Nanobody variants against glucose-6-phosphate 1-epimerase

Target, glucose-6-phosphate 1-epimerase from Mesangiospermae: MTYRFEFRLRVALGPKGDLFLTSRIRNTNTDGKPFSFTFAYHTYFSVSDISEVRIEGLETMDYFDNLKGKERFTEQGDALVFESEIDKVYLDTPPKIAIIDHEKKRTFVLRKDGLPDAVVWNPWERRSKTILDFGDEEYKHMLCVEPAAVEKPITLKPGEEWKGRLELSAVPSSYYSGQLDPDKVLHG

Starting nanobody, numbered sequentially along the chain: QVQLVESGGGMVQPGGSLRLSCAASIFIFRTFAMSWVRRAPGKGPEWVSTISEYTETTNYADSVKGRFTISRDNAKNTLYLQMNSLKPEDTALYYCAALGIVNRPEHWGQGTQVTVSS

Modelled complex:
Amino acid sequence: MTYRFEFRLRVALGPKGDLFLTSRIRNTNTDGKPFSFTFAYHTYFSVSDISEVRIEGLETMDYFDNLKGKERFTEQGDALVFESEIDKVYLDTPPKIAIIDHEKKRTFVLRKDGLPDAVVWNPWERRSKTILDFGDEEYKHMLCVEPAAVEKPITLKPGEEWKGRLELSAVPSSYYSGQLDPDKVLHG
Amino acid sequence: QVQLVESGGGMVQPGGSLRLSCAASIFIFRTFAMSWVRRAPGKGPEWVSTISEYTETTNYADSVKGRFTISRDNAKNTLYLQMNSLKPEDTALYYCAALGIVNRPEHWGQGTQVTVSS
């Protein structure tokens, strides 16, 4: 059982150093058979101190918590902060997510399209010791926020195409939380 | 480098049970969808089961539904296959695979032999 597809990835840098990723997958089967898949950009952010980082844009979203039996919860906080291991799959999120690094006074702005979900992961101290080529203290300076289509697999009929898009920006953080204008942050 | 090592195979009588393990040496195990595939003597590869990354959604071939359970432990970088109510037709070399783009297998283990006979 085989299927045929084309995968195209476009990587671009903008004039201000913004990163643009566009992925396209097309079903090229000639026998009428559809296929399904999941997709994620495994984006790994360098942060100054994970305990000083917060994520905005996930308030009120449902998520699966892989550390709590993959049960479904609803985010209760106005922002996500980090005090221990986190492995959450946020569902049907807004397209814009902000990662605020208070120590560096820098905000990463993530915009996604075709990728309804967002995975948030930090292995913390204990899990870090189980990962190959990962220093035991690296968790303090990293965060994964991964645009994804993983709750509902993408299904393509022959000739159909899926497009996933990610835009990443880094901007100065000079605001109180909740005062960011996403349009200004993305354009400024 | 990626390494997948299966274990837990052996000989068992019909109706018995076995639990297969696959130890993964993958940079970030949690980001891979994982599959079990088997090859019976003189046969081509047969997909058995898949567990997705992140949501850990499971799927099974019709021939094993209700008898086999796939699971993973991301803390231990290990994939499992619990096989119950084994039949002689389950006799095969069982491979662990890590899936890449569009769930195409990209990394394979060496396999572990399961033999179901009286």
């Amino acid at each position: 059982m085989t299927y045929r597809f084309e995968f195209r990835l476009r990587v671009a840098l903008g004039p201000k150093g913004d990163l643009f990723l566009t992925s396209r997958i097309r079903n090229t089967n000639t026998d009428g058979k559809p296929f399904s898949f999941t997709f994620a950009y495994h984006t790994y952010f360098s942060v100054s101190d994970i305990s000083e980082v917060r994520i905005e844009g996930l308030e009120t979203m449902d998520y699966f918590d892989n550390l709590k039996g993959k049960e479904r919860f609803t985010e209760q906080g106005d922002a996500l902060v980090f005090e221990s291991e986190i492995d959450k799959v946020y569902l049907d999120t807004p397209p814009k997510i902000a990662i605020i690094d208070h120590e560096k006074k820098r905000t990463f702005v993530l915009r996604k399209d075709g990728l309804p979900d967002a995975v948030v992961w930090n292995p913390w101290e204990r899990r870090s010791k189980t990962i190959l080529d990962f220093g035991d203290e690296e968790y303090k300076h990293m965060l994964c926020v991964e645009p994804a289509a993983v709750e509902k697999p993408i299904t393509l009929k022959p000739g159909e195409e899926w497009k996933g898009r990610l835009e990443l920006s880094a901007v100065p953080s000079s605001y109180y939380s909740g005062q960011l204008d996403p349009d200004k942050v993305l354009h400024g | 480098q990626v390494q997948l090592v299966e274990s837990g195979g052996g000989m068992v009588q019909p109706g018995g049970s076995l639990r297969l393990s696959c130890a993964a040496s993958i940079f970030i195990f949690r980001t891979f969808a994982m599959s079990w595939v088997r090859r019976a003597p003189g046969k081509g590869p047969e997909w058995v089961s898949t567990i997705s990354e992140y949501t850990e959604t499971t799927n099974y071939a019709d021939s094993v539904k209700g008898r086999f359970t796939i699971s993973r432990d991301n803390a231990k970088n290990t994939l499992y296959l619990q096989m119950n109510s084994l039949k002689p037709e389950d006799t095969a070399l069982y491979y662990c695979a890590a899936l890449g783009i569009v769930n195409r297998p990209e990394h394979w283990g060496q396999g572990t032999q399961v033999t179901v006979s009286s």

Every structure and binding outcome here was predicted by computation, and none was measured.

(1) Binder Arg30 to Trp in CDR1 with Tyr54 to Met in CDR2 gave much weaker computed binding than the starting design. Arg30 had formed salt bridges with target Asp87 and Glu146 and rested against Trp121. Tyr54 had hydrogen-bonded to the same Glu146, made a backbone hydrogen bond to target Asn66 and touched Val119 and Val150. The variant could not be placed reliably on the target. Losing the partners of Glu146 was a plausible cause, though the mutations could not be judged separately.

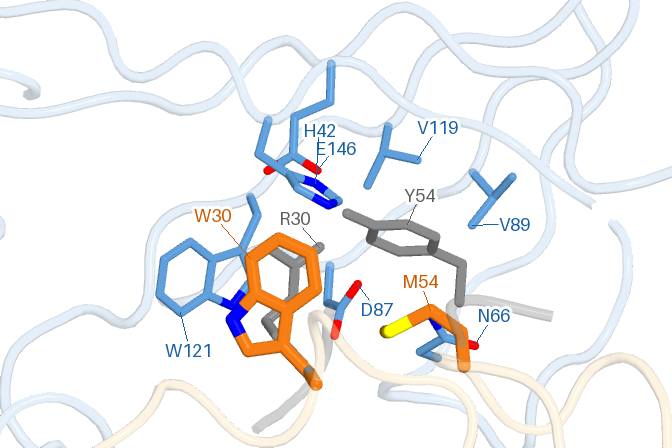
Binder Arg30 to Trp and Tyr54 to Met, overlaid on the earlier pose, with old side chains gray, new ones orange and target residues, including Asp87, Trp121 and Glu146, blue. Here and below, any dashes link polar atoms that lie close in one sampled model; some don't hold up in repeat predictions, and the text doesn't count them.

(2) With binder Glu56 to Gly in CDR2, the predicted hold on the target was far looser than that of the starting design. Glu56 had lain against target Lys70 and formed a salt bridge with it, and the variant had no dependable binding pose. Glycine removes the charged side chain and makes the backbone more flexible, and either effect could have contributed.

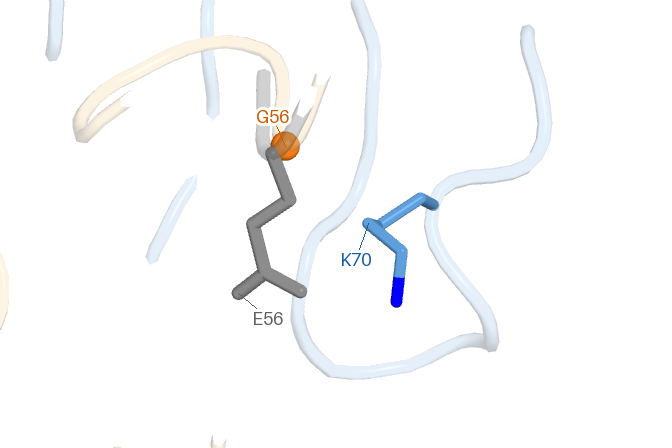
Binder Glu56 to Gly, overlaid on the earlier pose beside target Lys70.

(3) Binder Phe27 to Trp in CDR1 with Arg104 to Val in CDR3 left the nanobody a much stronger predicted binder, and this became the best design so far. Phe27 had touched target Asp133, while the larger Trp27 also reached Tyr44, Trp121, Ile131 and Phe134. Val104 gave up the arginine's hydrogen bond to the backbone of target Tyr3 but stayed against Phe5, a reasonable neighbor for a small nonpolar side chain. Because the mutations came together, neither could be given the credit.

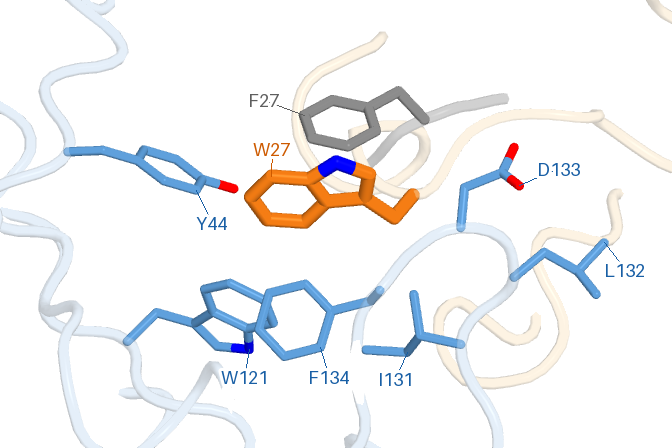
Binder Phe27 to Trp among target Tyr44, Trp121, Ile131, Leu132, Asp133 and Phe134.

(4) The variant with binder Ile101 to His in CDR3 was set against the best design so far, and its modelled binding was far inferior. Ile101 had packed against target Phe5 and Phe7, and with histidine no convincing complex emerged. A polar ring probably suited this oily, aromatic surface poorly, so Ile101 was kept.

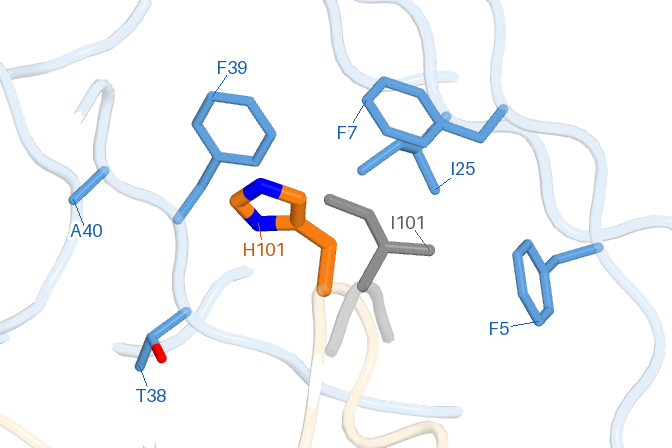
Binder Ile101 to His near target Phe5, Phe7, Ile25 and Phe39.

(5) Binder Thr31 to Ile in CDR1 was predicted to be a probable wash. Both side chains rested on target His42, which suggested that a branched residue could fill this spot without the threonine hydroxyl. Nearby, binder Trp27 lost its contact with target Ile131 at no evident cost. Thr31 was retained.

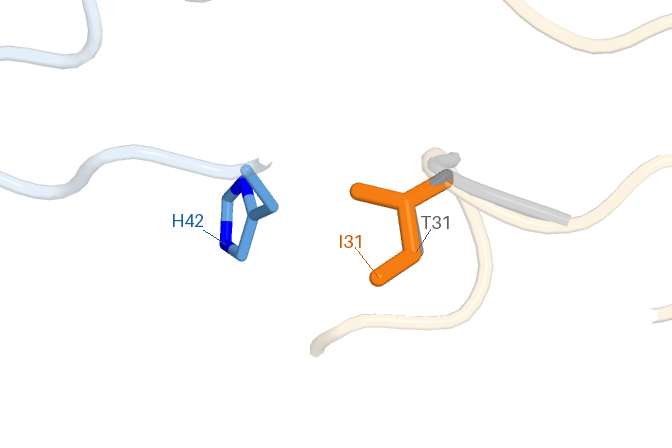
Binder Thr31 to Ile beside target His42.

(6) For binder Trp27 to Lys, computed binding was essentially unaltered. Lysine kept the contact with target Asp133 but lost those with Tyr44, Trp121, Ile131 and Phe134. The broad footprint of tryptophan therefore seemed dispensable, raising the possibility that the gain in variant 3 owed something to binder Val104. Trp27 stayed in the design.

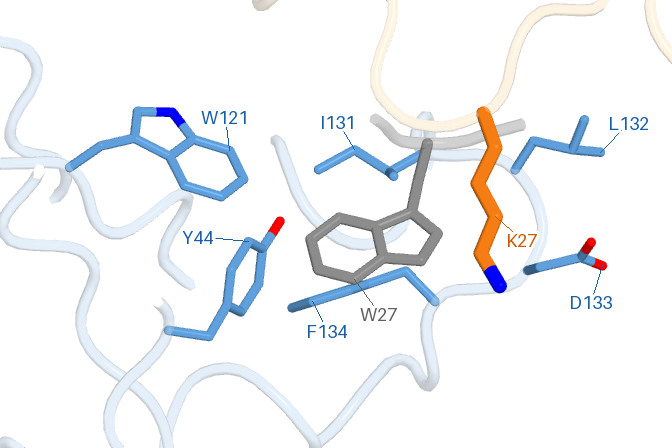
Binder Trp27 to Lys with target Tyr44, Trp121 and the stretch from Ile131 to Phe134.

(7) With binder Arg30 to Trp in CDR1 and Val102 to Met in CDR3, the modelled hold was much looser than that of the best design so far. Arg30 had paired with target Glu146 and leaned on Trp121, while Val102 had sat among target Phe5, Ile25, Phe35 and Phe37. The variant's placement was too uncertain to assign new contacts. Tryptophan cannot form the salt bridge, and the longer methionine may have fitted the hydrophobic pocket badly, but their shares of the loss were unknown.

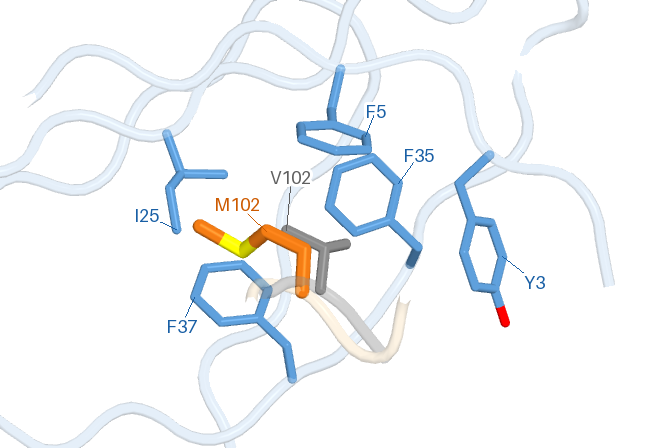
Binder Val102 to Met, overlaid on the earlier pose among target Tyr3, Phe5, Ile25, Phe35 and Phe37.

(8) Binder Ile28 to Gln in CDR1 made the nanobody a stronger predicted binder and was carried forward. Isoleucine had only grazed target His42 and Tyr44. Glutamine hydrogen-bonded to Tyr44 and packed against both that residue and target Trp121, while binder Trp27 lost touch with Trp121 and Ile131. The longer, flexible side chain with its polar tip seemed better able to reach these aromatic residues.

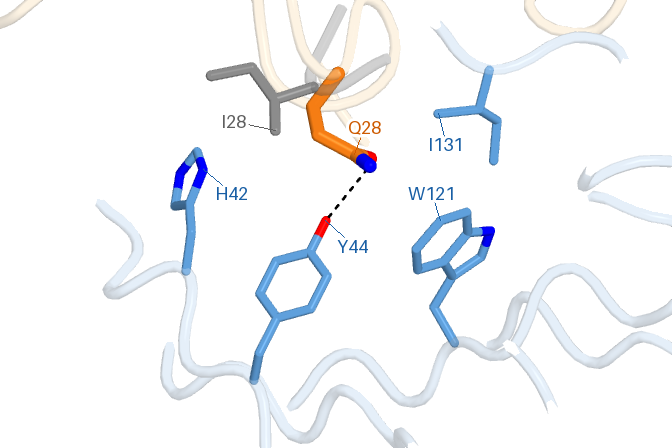
Binder Ile28 to Gln near target His42, Tyr44, Trp121 and Ile131.

(9) Compared with the new best design so far, the variant with binder Gly100 to Val in CDR3 was inferior in predicted binding. Neither residue made a consistent contact with the target, so the contacts did not explain the result. Glycine may have allowed a loop shape that valine resisted, and it was kept.

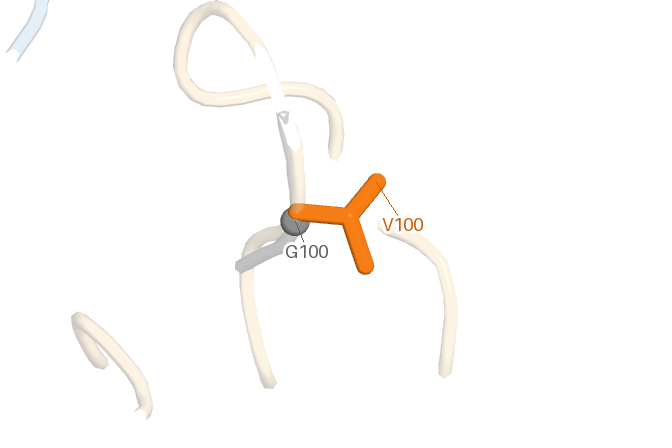
Binder Gly100 to Val, with no target residue close enough to be drawn.

(10) Binder Arg30 to Pro with Thr31 to Ala was modelled as a probable impairment, and a large one. The original CDR1 residues had supplied the salt bridge to target Glu146 and the packing against Trp121 and His42. No trustworthy pose was found for the variant. Proline removes the charge and restricts the backbone, while alanine offers His42 less surface, so either mutation might have done harm.

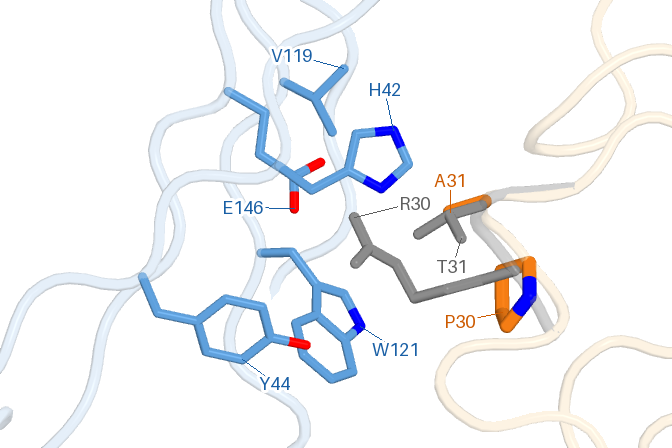
Binder Arg30 to Pro and Thr31 to Ala, overlaid on the earlier pose near target His42, Trp121 and Glu146.

(11) Binder Trp27 to Leu with Arg30 to Tyr gave much weaker computed binding. In the best design so far, Trp27 lay against target Leu132 and Asp133, and Arg30 engaged target Trp121 and Glu146. The variant did not settle into a reliable pose. Since position 27 had tolerated lysine, the lost arginine was the likelier cause, although Arg30 was never mutated alone.

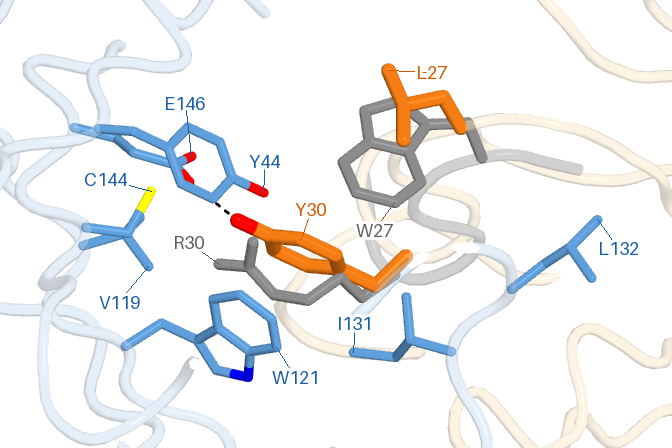
Binder Trp27 to Leu and Arg30 to Tyr near target Tyr44, Trp121, Leu132 and Glu146.

(12) With binder Thr55 to Ile in CDR2, the predicted hold on the target was firmer, and this variant became the best design so far. Isoleucine kept threonine's contacts with target Phe64 and Val150 and extended to Val89 and Glu151. A larger, nonpolar side chain probably covered this mostly hydrophobic patch more fully. Binder Tyr54 lost a contact with target Ala40, which did not cancel the gain.

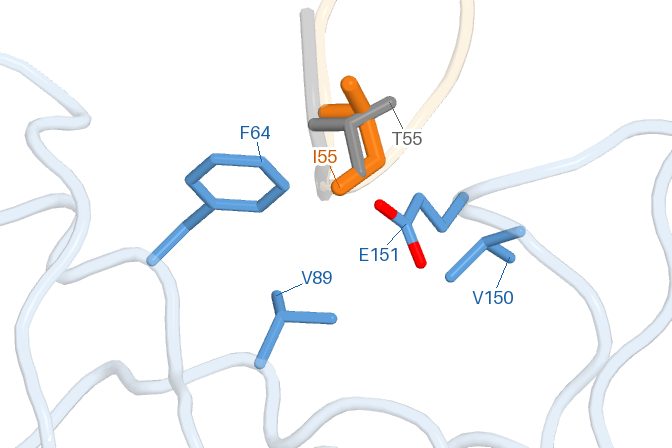
Binder Thr55 to Ile among target Phe64, Val89, Val150 and Glu151.

(13) Binder Val102 to Leu left the nanobody a weaker predicted binder. Leucine touched the same target residues as valine, namely Tyr3, Phe5, Ile25, Phe35 and Phe37, and added a backbone hydrogen bond to Tyr3. However, neighboring binder Ile101 lost its contacts with target Phe5 and Ile25. The extra bulk may have shifted the loop at that neighbor's expense, and Val102 was retained.

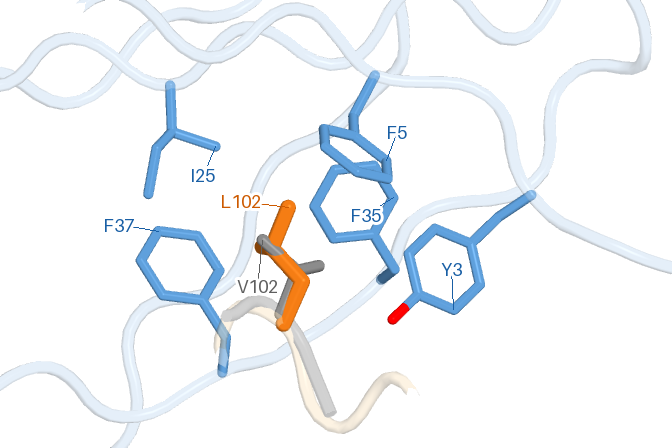
Binder Val102 to Leu among target Tyr3, Phe5, Ile25, Phe35 and Phe37.

(14) The variant with binder Thr31 to Asn and Ile55 to Ser was set against the best design so far, and its computed binding was far inferior. Thr31 had touched target His42, and Ile55 had covered target Phe64, Val89, Val150 and Glu151. The new complex was too uncertain to interpret. Small, polar serine would be expected to cover that patch poorly, but asparagine may also have contributed.

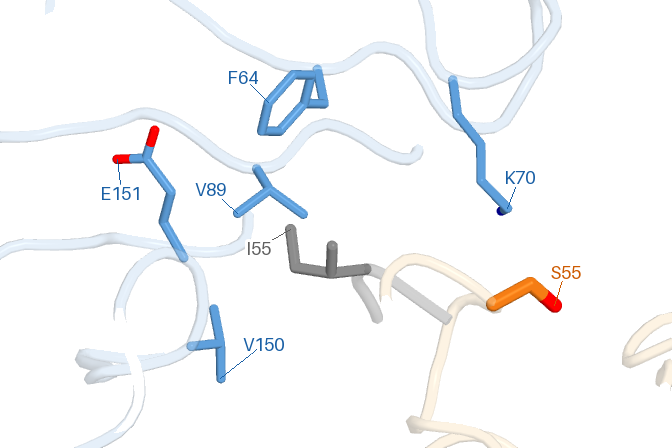
Binder Ile55 to Ser, overlaid on the earlier pose near target Phe64, Lys70, Val89, Val150 and Glu151.

(15) Binder Ile101 to Phe came out of the prediction as a probable impairment. Both residues contacted target Phe5, Phe7, Ile25 and Phe39, so the contacts alone gave no explanation. Taken with the histidine variant, the result suggested that this site preferred a branched aliphatic side chain to a flat ring, even a hydrophobic one.

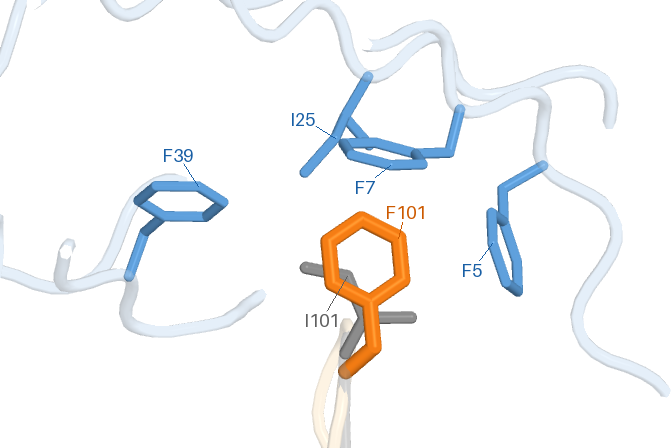
Binder Ile101 to Phe among target Phe5, Phe7, Ile25 and Phe39.

(16) For binder Tyr54 to Ile with Val104 to Leu, computed binding was much weaker. Ile54 kept the backbone hydrogen bond to target Asn66 and the contact with Val119, but lost tyrosine's hydrogen bonds to His42 and Glu146 and its packing against Val150. Leu104 stayed on target Phe5 and added Tyr3, while binder Asn103 gained a contact with target Phe37. The losses at position 54 were the more plausible cause, though neither mutation was tested alone.

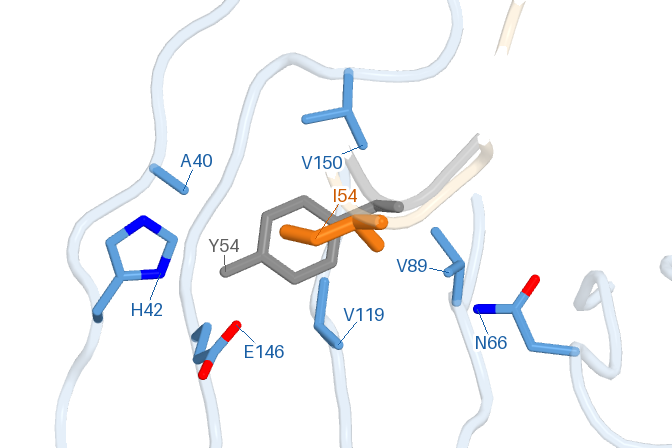
Binder Tyr54 to Ile near target His42, Asn66, Val119, Glu146 and Val150.

(17) With binder Trp27 to Val, the modelled hold was neither firmer nor looser than that of the best design so far. By this stage Trp27 only brushed target Leu132 and Asp133, and valine sat against Asp133. As with lysine, the result suggested that this position did not need a large aromatic ring. The mutation was not carried forward.

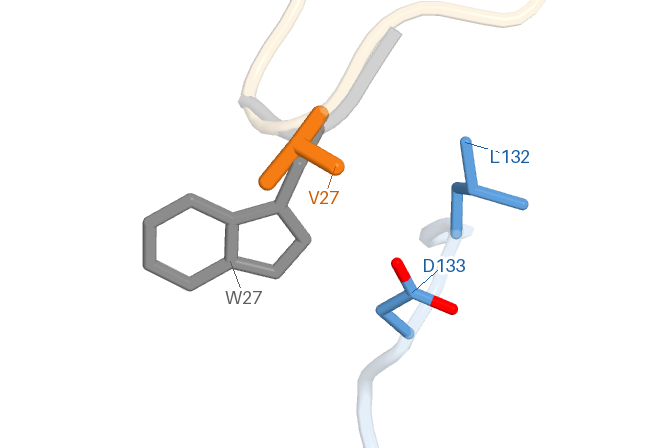
Binder Trp27 to Val beside target Leu132 and Asp133.

(18) Binder Ile26 to Val in CDR1 left the nanobody an about equally good predicted binder. Either residue made only glancing contact with target Leu132, so shortening the side chain probably sacrificed little. Binder Trp27 gained a contact with target Tyr44 without clear benefit, and Ile26 was kept.

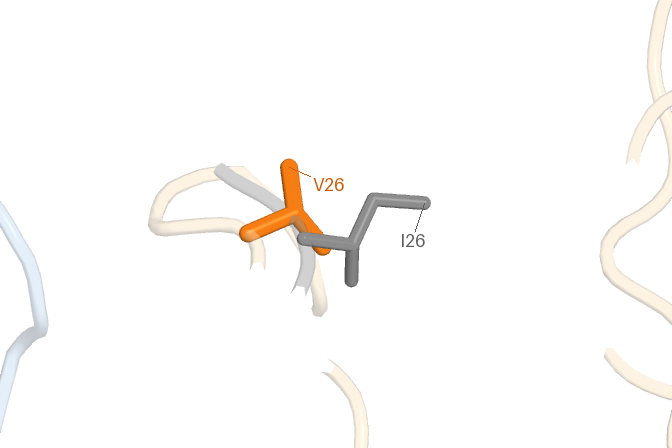
Binder Ile26 to Val, with no target residue near enough to be drawn.

The best design overall was variant 12, which carried Phe27 to Trp, Ile28 to Gln, Thr55 to Ile and Arg104 to Val: QVQLVESGGGMVQPGGSLRLSCAASIWQFRTFAMSWVRRAPGKGPEWVSTISEYIETTNYADSVKGRFTISRDNAKNTLYLQMNSLKPEDTALYYCAALGIVNVPEHWGQGTQVTVSS

Its predicted binding was far better than that of the starting design, and its interface was modelled with confidence. In that model, binder Gln28 still lay against target Trp121, although its hydrogen bond to Tyr44 was no longer evident. Outside the CDRs, binder Ala75 touched target Arg127 and made a backbone hydrogen bond to Thr130, contacts that no mutation tested.

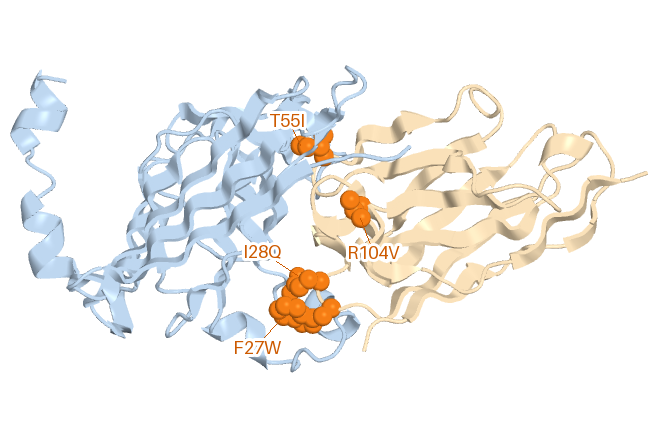
The whole final complex, with the target pale blue, the binder pale orange and the side chains that differ from the start shown as orange spheres.

Against this target, the predictions favored compact, branched hydrophobic side chains in CDR3. Binder Ile101 and Val102 fitted the surface formed by target Tyr3, Phe5, Phe7, Ile25, Phe35, Phe37 and Phe39, with glycine preferred at binder position 100. Binder Val104 also lay on target Phe5, though its benefit was never isolated. In CDR2, isoleucine was favored at position 55, against target Phe64, Val89 and Val150.

The favored polar residues were binder Glu56 opposite target Lys70 and binder Gln28 beside target Trp121. Binder Arg30, with its salt bridge to target Glu146, and binder Tyr54, with its hydrogen bonds to target His42 and Glu146, also appeared worth keeping, although that evidence came only from paired mutations.

Binder positions 26 and 27 tolerated the single mutations tried, and position 31 accepted isoleucine. The predictions argued against rings at 101, longer side chains at 102, valine at 100 and glycine at 56. Less directly, they also disfavored serine at 55 and the replacements tried for Arg30 and Tyr54.